# An antibody Fv against TsaE

The target is the tRNA threonylcarbamoyladenosine biosynthesis protein TsaE from Bdellovibrionales: MSDKKSLFQFEVDQISDYQKIIHAMKAFLSVKTCVLLHGDLAAGKTTFVQEFCRSFAIENVSSPTFSIHQSYKNTQIQIDHFDLYRLENAEDIETSGLWDVFAKDRGLIFIEWPSRIEIQDLPLDWKLFDVQFQVVSGEKRIVTVNLLN

The starting binder is an antibody Fv, numbered sequentially along each chain: VH: EVQLQESGPSLVKPSQTLSLTCSVTGDSVTDNGASWIRKFPGNKLEYMGYINFSGNAHYHPSLKSRISITRDTSKNQHYLQLSSVTTEDTATYYCANNGGAYWGEGTLVTVSA VL: DIVLTQSPATLSVTPGDSVSLSCRASQSVKKVLHWYQQKSHESPRLLIKYASTLESGIPSRFSGSGSGTDFTLSINSVETEDFGMYFCQQFGIKTITFGGGTKLEIK

Modelled complex:
Amino acid sequence: MSDKKSLFQFEVDQISDYQKIIHAMKAFLSVKTCVLLHGDLAAGKTTFVQEFCRSFAIENVSSPTFSIHQSYKNTQIQIDHFDLYRLENAEDIETSGLWDVFAKDRGLIFIEWPSRIEIQDLPLDWKLFDVQFQVVSGEKRIVTVNLLN
Amino acid sequence: EVQLQESGPSLVKPSQTLSLTCSVTGDSVTDNGASWIRKFPGNKLEYMGYINFSGNAHYHPSLKSRISITRDTSKNQHYLQLSSVTTEDTATYYCANNGGAYWGEGTLVTVSA
Amino acid sequence: DIVLTQSPATLSVTPGDSVSLSCRASQSVKKVLHWYQQKSHESPRLLIKYASTLESGIPSRFSGSGSGTDFTLSINSVETEDFGMYFCQQFGIKTITFGGGTKLEIK
């Protein structure tokens, strides 16, 4: 994506450090926002989504690695969380309901393992963030937040 | 309620630059981006280009050498410039949000000597 | 460029008829396709988003189906206000194109 713009970079040593990143990102969210989460297994992607949900008073968030898709809603926000790790082809992606979620008038979509899809096929009316989790040492991460459009 | 309104000249001479303004109310230009579309005689639509959330513009390849789409977020306006116009650029010009739910009323621009 | 081919170019019907309009893409657009209506002297009106989701305020006699390359707009029991042009549009962030349109007219 030639439009990629680096917004923030944070060091994370503990789960509570994610709240600083989330607070910074909230100033840039659109009514329709999609967050692409990059990182190896156990790099902190699902934990980040859990903390993001918590910041909207949504608790008991589970990993969608096996269910593919988890959806959360309250009076303020609709959140859809996908993990594409187990999906292998375009038919799997369509069956997951990913493209149907983009038809909503508002919401926040988190996608783990976004390399399973062609980012250039994403709709132009959703604001796209790219969040990269880099493990520096056993407990340290560097989290880089980019705006893709 | 989101509303868009096009403004600018209705008549432009060949070789000149066509300049149009889209004024947006009920929404921020930084929240949704904006698109420019034109309708030719004969009911054919052409997507001209858009400006995204970051302020980057993307253009139809056939127009890339002579089109510019920009914005002024303080005025909540988008702008279209099309240089070196010919009579083939005669069309009704629309602005719309990138999602396609909201369109301006359109403005007919005639290119004629 | 992704080419969208709409057929038929013109469809003449009597109010009360049910119709289907076709849009075919030169390569897969997944479900990233909108349908618009445009009546004489009006701006385009979004009818169906993402191939099958009815836009708010659009009558339920309109429906959309399809994914990939083959898409259909259906109107169940056409009403007199439905006559006009119908366009499909694909809108991925890399390419945005319209189909050539189908004119729905009174028989």

The site centres on the target's Leu122–Trp126 loop, flanked by helical residues such as Trp99, Phe102 and Asp121, with both ends of the target sequence nearby. All structures and binding outcomes here are computed, and none has experimental support. Each step is compared with the reference, the best design so far.

## The heavy-chain loops and light-chain position 50

Step 1 makes heavy-chain Y50W and S54E. Tyr50 rests against target Leu124, while Ser54 hydrogen-bonds to the backbone of target Asn149. The variant is predicted to bind far more weakly, so the starting design remains the reference. Trp50 still meets Leu124, but Glu54 trades its hydrogen bonds for contact with Leu147, and heavy-chain Phe53 leaves target Asp125 and Trp126. A longer side chain at 54 may unseat this loop, though the tryptophan could share the blame.

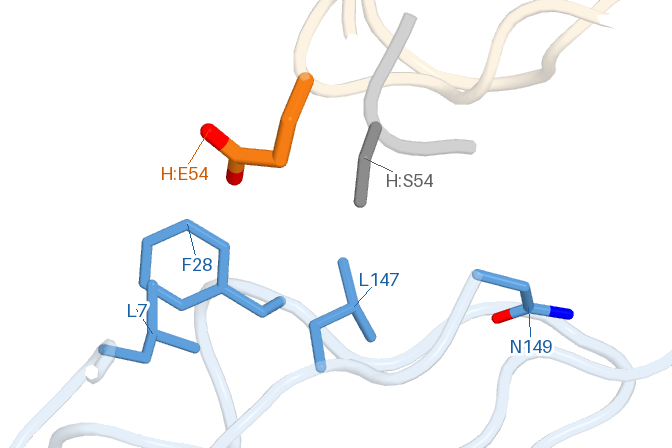
Heavy-chain S54E near target Leu147 and Asn149, with the old side chain gray, the new one orange and target residues blue. Only one of the repeated predictions is pictured each time, with dashes for its possible hydrogen bonds; the text goes by what most predictions agree on, which may be fewer bonds.

Step 2 combines heavy-chain G99I with light-chain K30R and Y50F. Gly99 grazes target Asp125, and Lys30 lies on Trp99 and forms a salt bridge with Asp121. Tyr50 touches target Phe102, Ala103 and Pro123, hydrogen-bonding to Asp125 and the Phe102 backbone. Predicted affinity is much lower, and the changes are dropped. The complex cannot be modelled with confidence, so no contacts explain the loss.

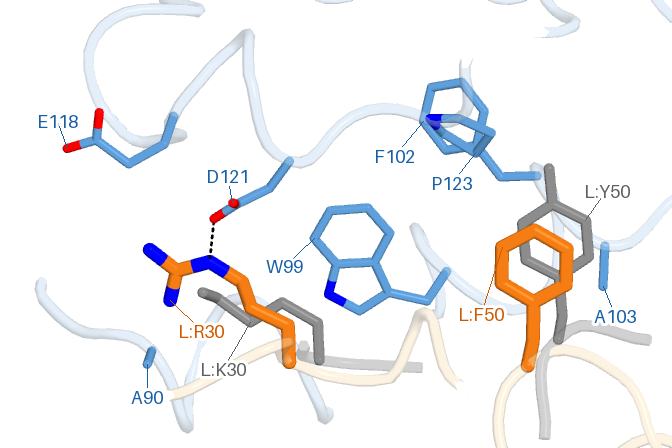
Light-chain Y50F and K30R, with target Trp99, Phe102, Asp121 and Pro123.

Step 3 pairs light-chain Y50F with heavy-chain N98K, replacing an asparagine that sits against target Leu124 and Asp125. The pair is expected to hurt and is discarded. The Fv docks differently, with Lys98 skimming the target around Pro64 and Tyr72 and Phe50 finding no stable partner. A charge beside hydrophobic Leu124 may be unwelcome, but the effects cannot be separated.

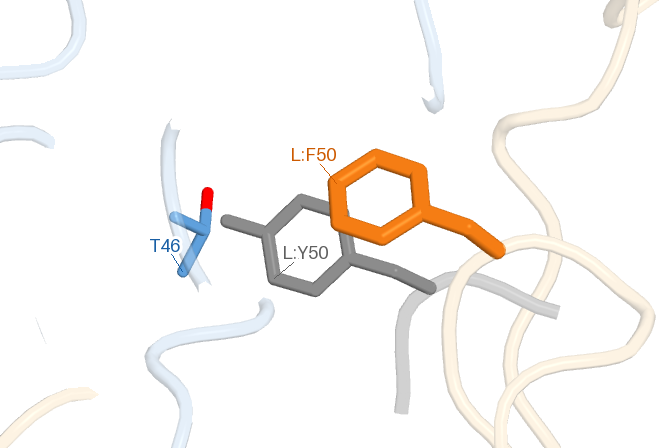
Light-chain Y50F in superimposed models, with target Thr46.

## Around target Trp99 and Gln120

Step 4 makes light-chain K30N and G92M. Lys30 touches target Trp99 and Asp121, while Gly92 only brushes Gln120, Asp121, Leu122 and Leu124. This design is predicted to bind more tightly and becomes the reference. Asn30 keeps the Trp99 contact without the salt bridge, and Met92 now lies against Asp121. Exposed salt bridges often contribute little because water competes for both partners, so added packing may outweigh that loss.

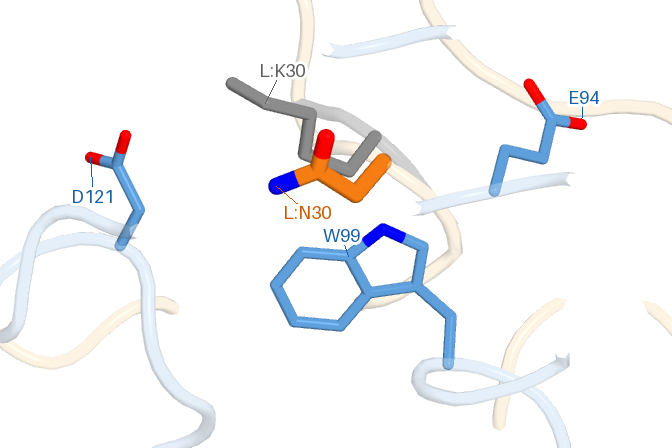
Light-chain K30N beside target Glu94, Trp99 and Asp121.

Step 5 brings heavy-chain S54Y together with light-chain T53M and I93S. Ser54 touches target Leu147 and pairs backbones with Asn149, and Thr53 grazes Ala103. Ile93 both packs and pairs backbones with target Gln120 and Leu122. Predicted affinity falls steeply, and the reference stands. No reliable pose emerges. Lost hydrophobic bulk at 93 and crowding at 54 are plausible but unconfirmed causes.

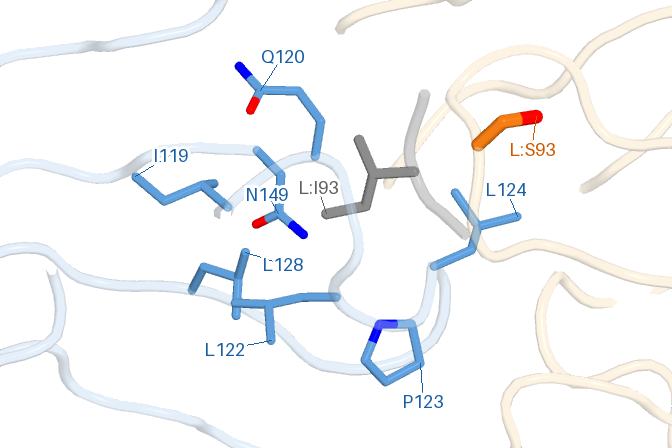
Light-chain I93S in superimposed models, with target Gln120, Leu122 and Leu124.

Step 6 tries light-chain K31D and Y50R. Lys31 lies on target Trp99 and forms a salt bridge with Asp100, while Tyr50 covers Phe102, Ala103 and Pro123 and hydrogen-bonds to Asp125 and Trp126. These changes are expected to hurt badly and are set aside. The Fv adopts another pose, with Arg50 pairing with target Asp83 and Asp31 just reaching Ala42. In the original pose, Asp31 would probably repel Asp100, and Arg50 would put a charge on a nonpolar patch.

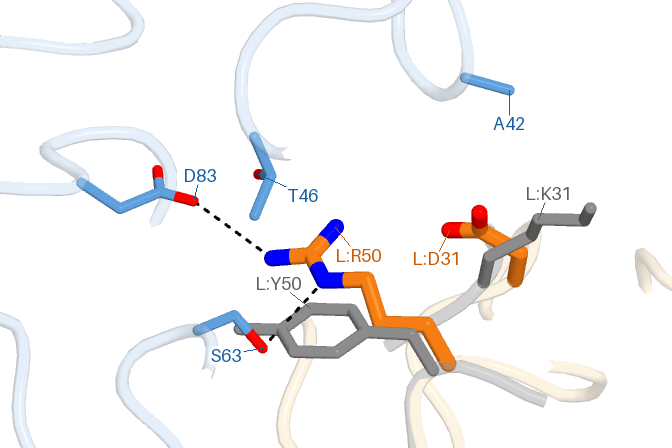
Light-chain Y50R and K31D in superimposed models, with target Ala42 and Asp83.

## Along the target's Pro123–Lys127 stretch

Step 7 combines heavy-chain F53W with light-chain Y50F and K94N. Phe53 lies across target Asp125, Trp126, Lys127 and Asn149, Tyr50 sits as before, and Lys94 packs and pairs backbones with Gln120. The variant is predicted to bind more weakly and is not kept. Trp53 reaches no new partners, Phe50 keeps its packing without the hydrogen bonds, and Asn94 nearly loses Gln120. That loosened hold may matter, although no change is isolated.

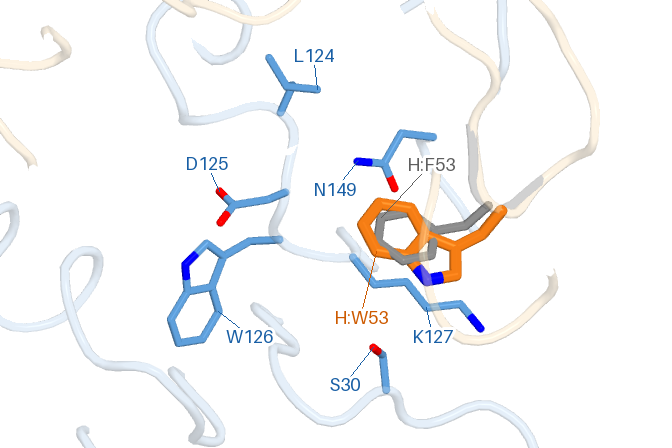
Heavy-chain F53W with target Asp125, Trp126, Lys127 and Asn149.

Step 8 joins light-chain Y50F to heavy-chain D31S and N98M. Tyr50 has the same partners, Asp31 makes a backbone hydrogen bond with target Ser30, and Asn98 touches Leu124. Predicted affinity is higher, and this becomes the reference. Ser31 hardly reaches Ser30, but Met98 spans Leu124 and Asp125, and Phe50 retains Phe102, Ala103 and Pro123. Light-chain Lys94 gains a salt bridge to target Asp121, and Lys31 reaches Glu94. Methionine plausibly suits the leucine surface. The tyrosine hydroxyl appears dispensable here, but the mixed results with Y50F do not show that removing it helps.

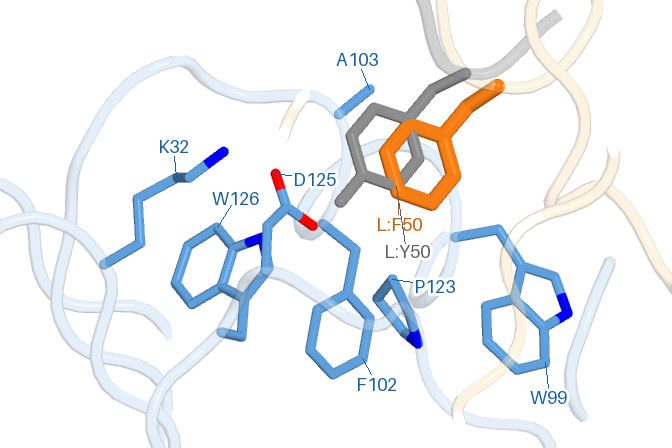
Light-chain Y50F with target Phe102, Ala103, Pro123 and Asp125.

## The target's termini and the third light-chain loop

Step 9 makes heavy-chain S54Y and N56I. Ser54 hydrogen-bonds to the target's Asn149 backbone, and Asn56 rests on Asp3. The design is predicted to bind much more weakly, leaving the reference in place. Tyr54 touches Lys127, Leu147 and Asn149 without those hydrogen bonds, while Ile56 has no lasting contact. Heavy-chain Asn52 also loses its bond to Asp3, and Phe53 leaves Asn149. As with glutamate, bulk at 54 seems to disrupt the backbone pairing.

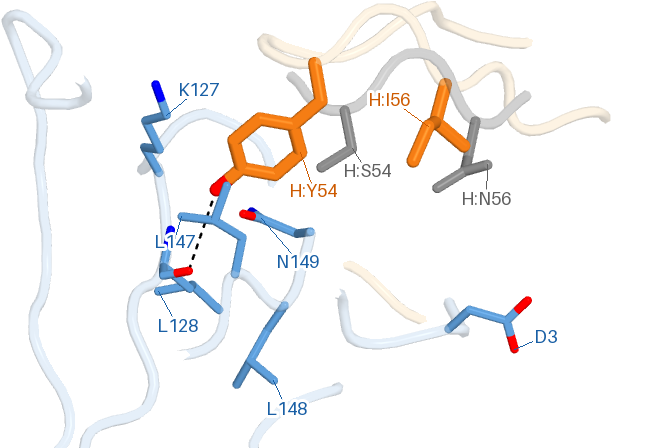
Heavy-chain S54Y and N56I with target Asp3, Lys127, Leu147 and Asn149.

Step 10 tests heavy-chain N56V and light-chain I93L. Asn56 touches target Asp3, while Ile93 meets Met1, Gln120 and Leu122. Predicted affinity is lower, so neither is kept. Val56 still touches Asp3. Leu93 preserves the backbone bonds to Gln120 and Leu122 and exchanges Met1 for Ile119 and Leu124. The contacts give no clear explanation, though valine may be a poor neighbour for a charged aspartate.

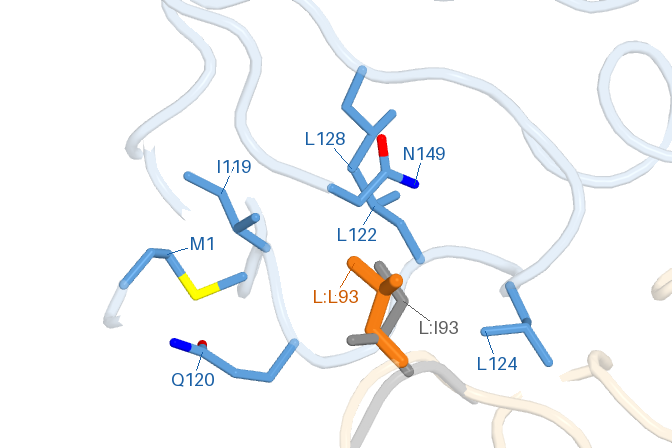
Light-chain I93L with target Met1, Ile119, Gln120, Leu122 and Leu124.

Step 11 makes heavy-chain S31D with light-chain F91N and I96V. Ser31 grazes target Ser30, Phe91 lies on Pro123 and pairs backbones with Leu124, and Ile96 touches Leu124. The combination is expected to help and becomes the reference. Asp31 restores the hydrogen bond to Ser30. Asn91 keeps the backbone pairing and shifts its packing to Leu124, which Val96 still touches and light-chain Ile93 now joins. Smaller side chains may let the loop settle around this leucine, though the restored bond could also contribute.

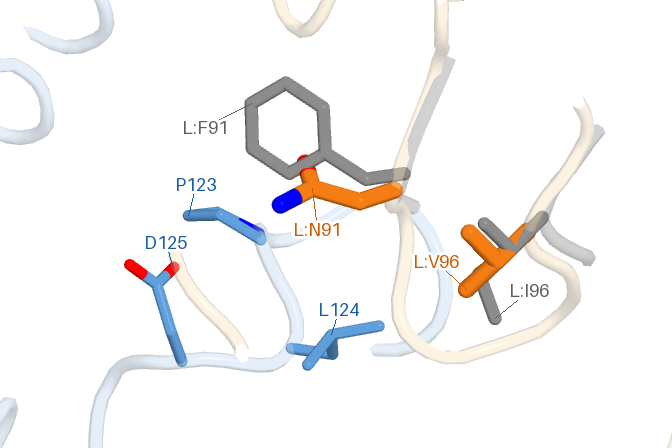
Light-chain F91N and I96V with target Pro123, Leu124 and Asp125.

Step 12 tries light-chain K49R and I93L. Framework Lys49 packs and hydrogen-bonds with target Ala103 and forms a salt bridge with Asp105, while Ile93 touches Met1, Gln120, Leu122 and Leu124. Predicted affinity is essentially unchanged, and the reference stays. Arg49 retains only the bond to Ala103's backbone, and Leu93 adds Ile119 to its partners. Light-chain Val96 loses Leu124, but Glu55 no longer sits near the like-charged Asp105. Gains and losses may cancel.

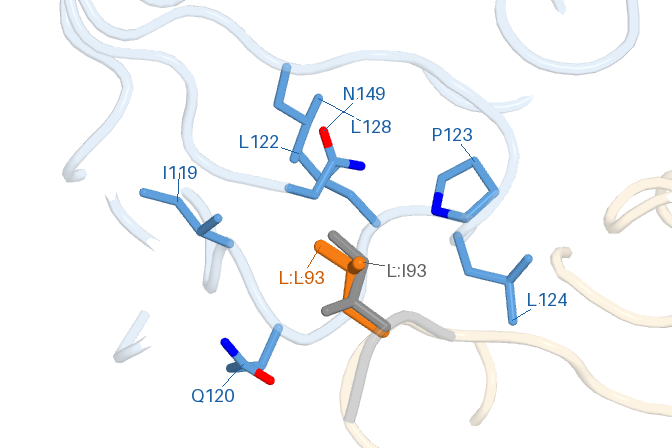
Light-chain I93L with target Ile119, Gln120, Leu122 and Leu124.

## The surface near target Asp121 and Asp125

Step 13 combines heavy-chain G99R with light-chain N30D and S52G. Asn30 rests on target Trp99, while Gly99 and Ser52 only brush Asp125 and Asp100, respectively. Predicted affinity drops sharply, and the changes are rejected. Arg99 touches Asp125 and pairs with Asp105 but approaches target Lys32. Asp30 stays on Trp99 close to Asp121, and Gly52 loses contact. Heavy-chain Asn52 and Ser54 also lose hydrogen bonds at the target's termini. Like-charge repulsion and crowding at 99 may outweigh the new salt bridge.

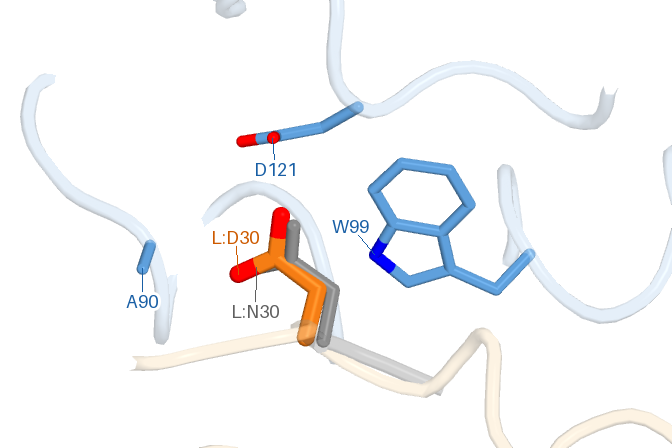
Light-chain N30D beside target Trp99 and Asp121.

Step 14 returns three light-chain positions to their starting residues through N30K, N91F and M92G. Asn30, Asn91 and Met92 touch target Trp99, Leu124 and Asp121, respectively. The reversal is expected to hurt and is not adopted. Lys30 regains its salt bridge to Asp121 as light-chain Lys94 loses its own, Phe91 returns to Pro123, and Gly92 makes only faint contact. This supports the three replaced residues as a group, perhaps for their closer packing.

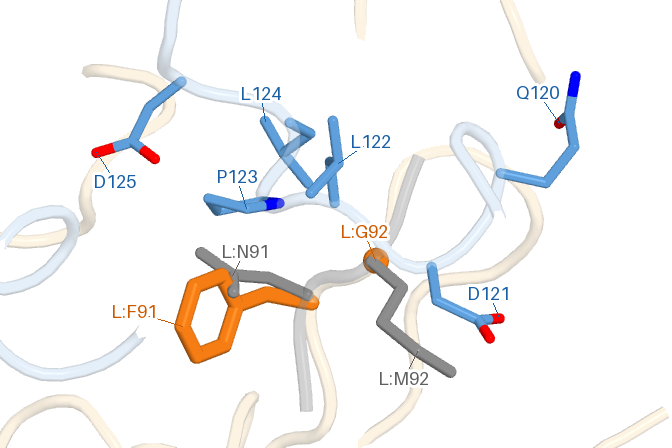
Light-chain N91F and M92G with target Asp121, Pro123 and Leu124.

Step 15 makes heavy-chain N56R with light-chain N30F and V32G. Asn56 touches target Asp3, Asn30 touches Trp99, and Val32 sits against Trp99 and Pro123. The variant is predicted to bind more weakly, so the reference holds. Arg56 meets Asp3 without a salt bridge, and Phe30 covers Trp99 and Asp121, but Gly32 loses both partners. Light-chain Val96 also leaves Leu124, and Lys49 loses its bond to Ala103. A hydrophobic gap at 32 is a plausible cause.

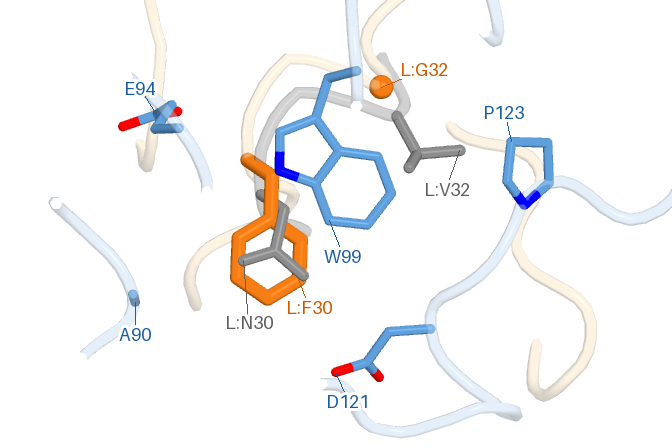
Light-chain N30F and V32G with target Trp99, Asp121 and Pro123.

## What the target wants

The best design comes from step 11. It carries heavy-chain N98M and light-chain K30N, Y50F, F91N, G92M and I96V, and is predicted to bind far more tightly than the start, with a confidently modelled interface.

Its sequence is: VH: EVQLQESGPSLVKPSQTLSLTCSVTGDSVTDNGASWIRKFPGNKLEYMGYINFSGNAHYHPSLKSRISITRDTSKNQHYLQLSSVTTEDTATYYCANMGGAYWGEGTLVTVSA VL: DIVLTQSPATLSVTPGDSVSLSCRASQSVNKVLHWYQQKSHESPRLLIKFASTLESGIPSRFSGSGSGTDFTLSINSVETEDFGMYFCQQNMIKTVTFGGGTKLEIK

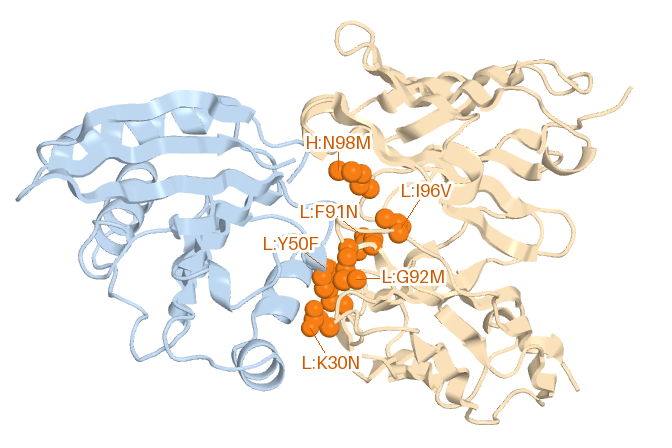
The final complex, with the target pale blue, the binder pale orange and side chains that differ from the start as orange spheres.

Because the changes come in groups, individual preferences remain inferences. The predictions favor close, uncharged packing around target Leu124, supplied by heavy-chain Tyr50 and Met98 and light-chain Asn91, Ile93 and Val96. Leucine also seems tolerable at 93. The nonpolar surface of target Trp99, Phe102, Ala103 and Pro123 suits light-chain Val32 and an aromatic ring at light-chain 50, with Asn30 and Met92 alongside. Light-chain lysines at 31, 49 and 94 complement target Asp100, Asp105 and Asp121.

The models also favor preserving the backbone pairing of light-chain 91, 93 and 94 with target Leu124, Leu122 and Gln120. In the heavy chain, they favor a small serine at 54 against target Asn149, Phe53 across Asp125–Lys127, and polar Asn52, Asn56 and His58 facing Asp3. They argue against bulk at heavy-chain 54 or 99, acidic residues at light-chain 30 or 31, positive charge at heavy-chain 98 or light-chain 50, and stripping hydrophobic bulk from light-chain 32 or 93.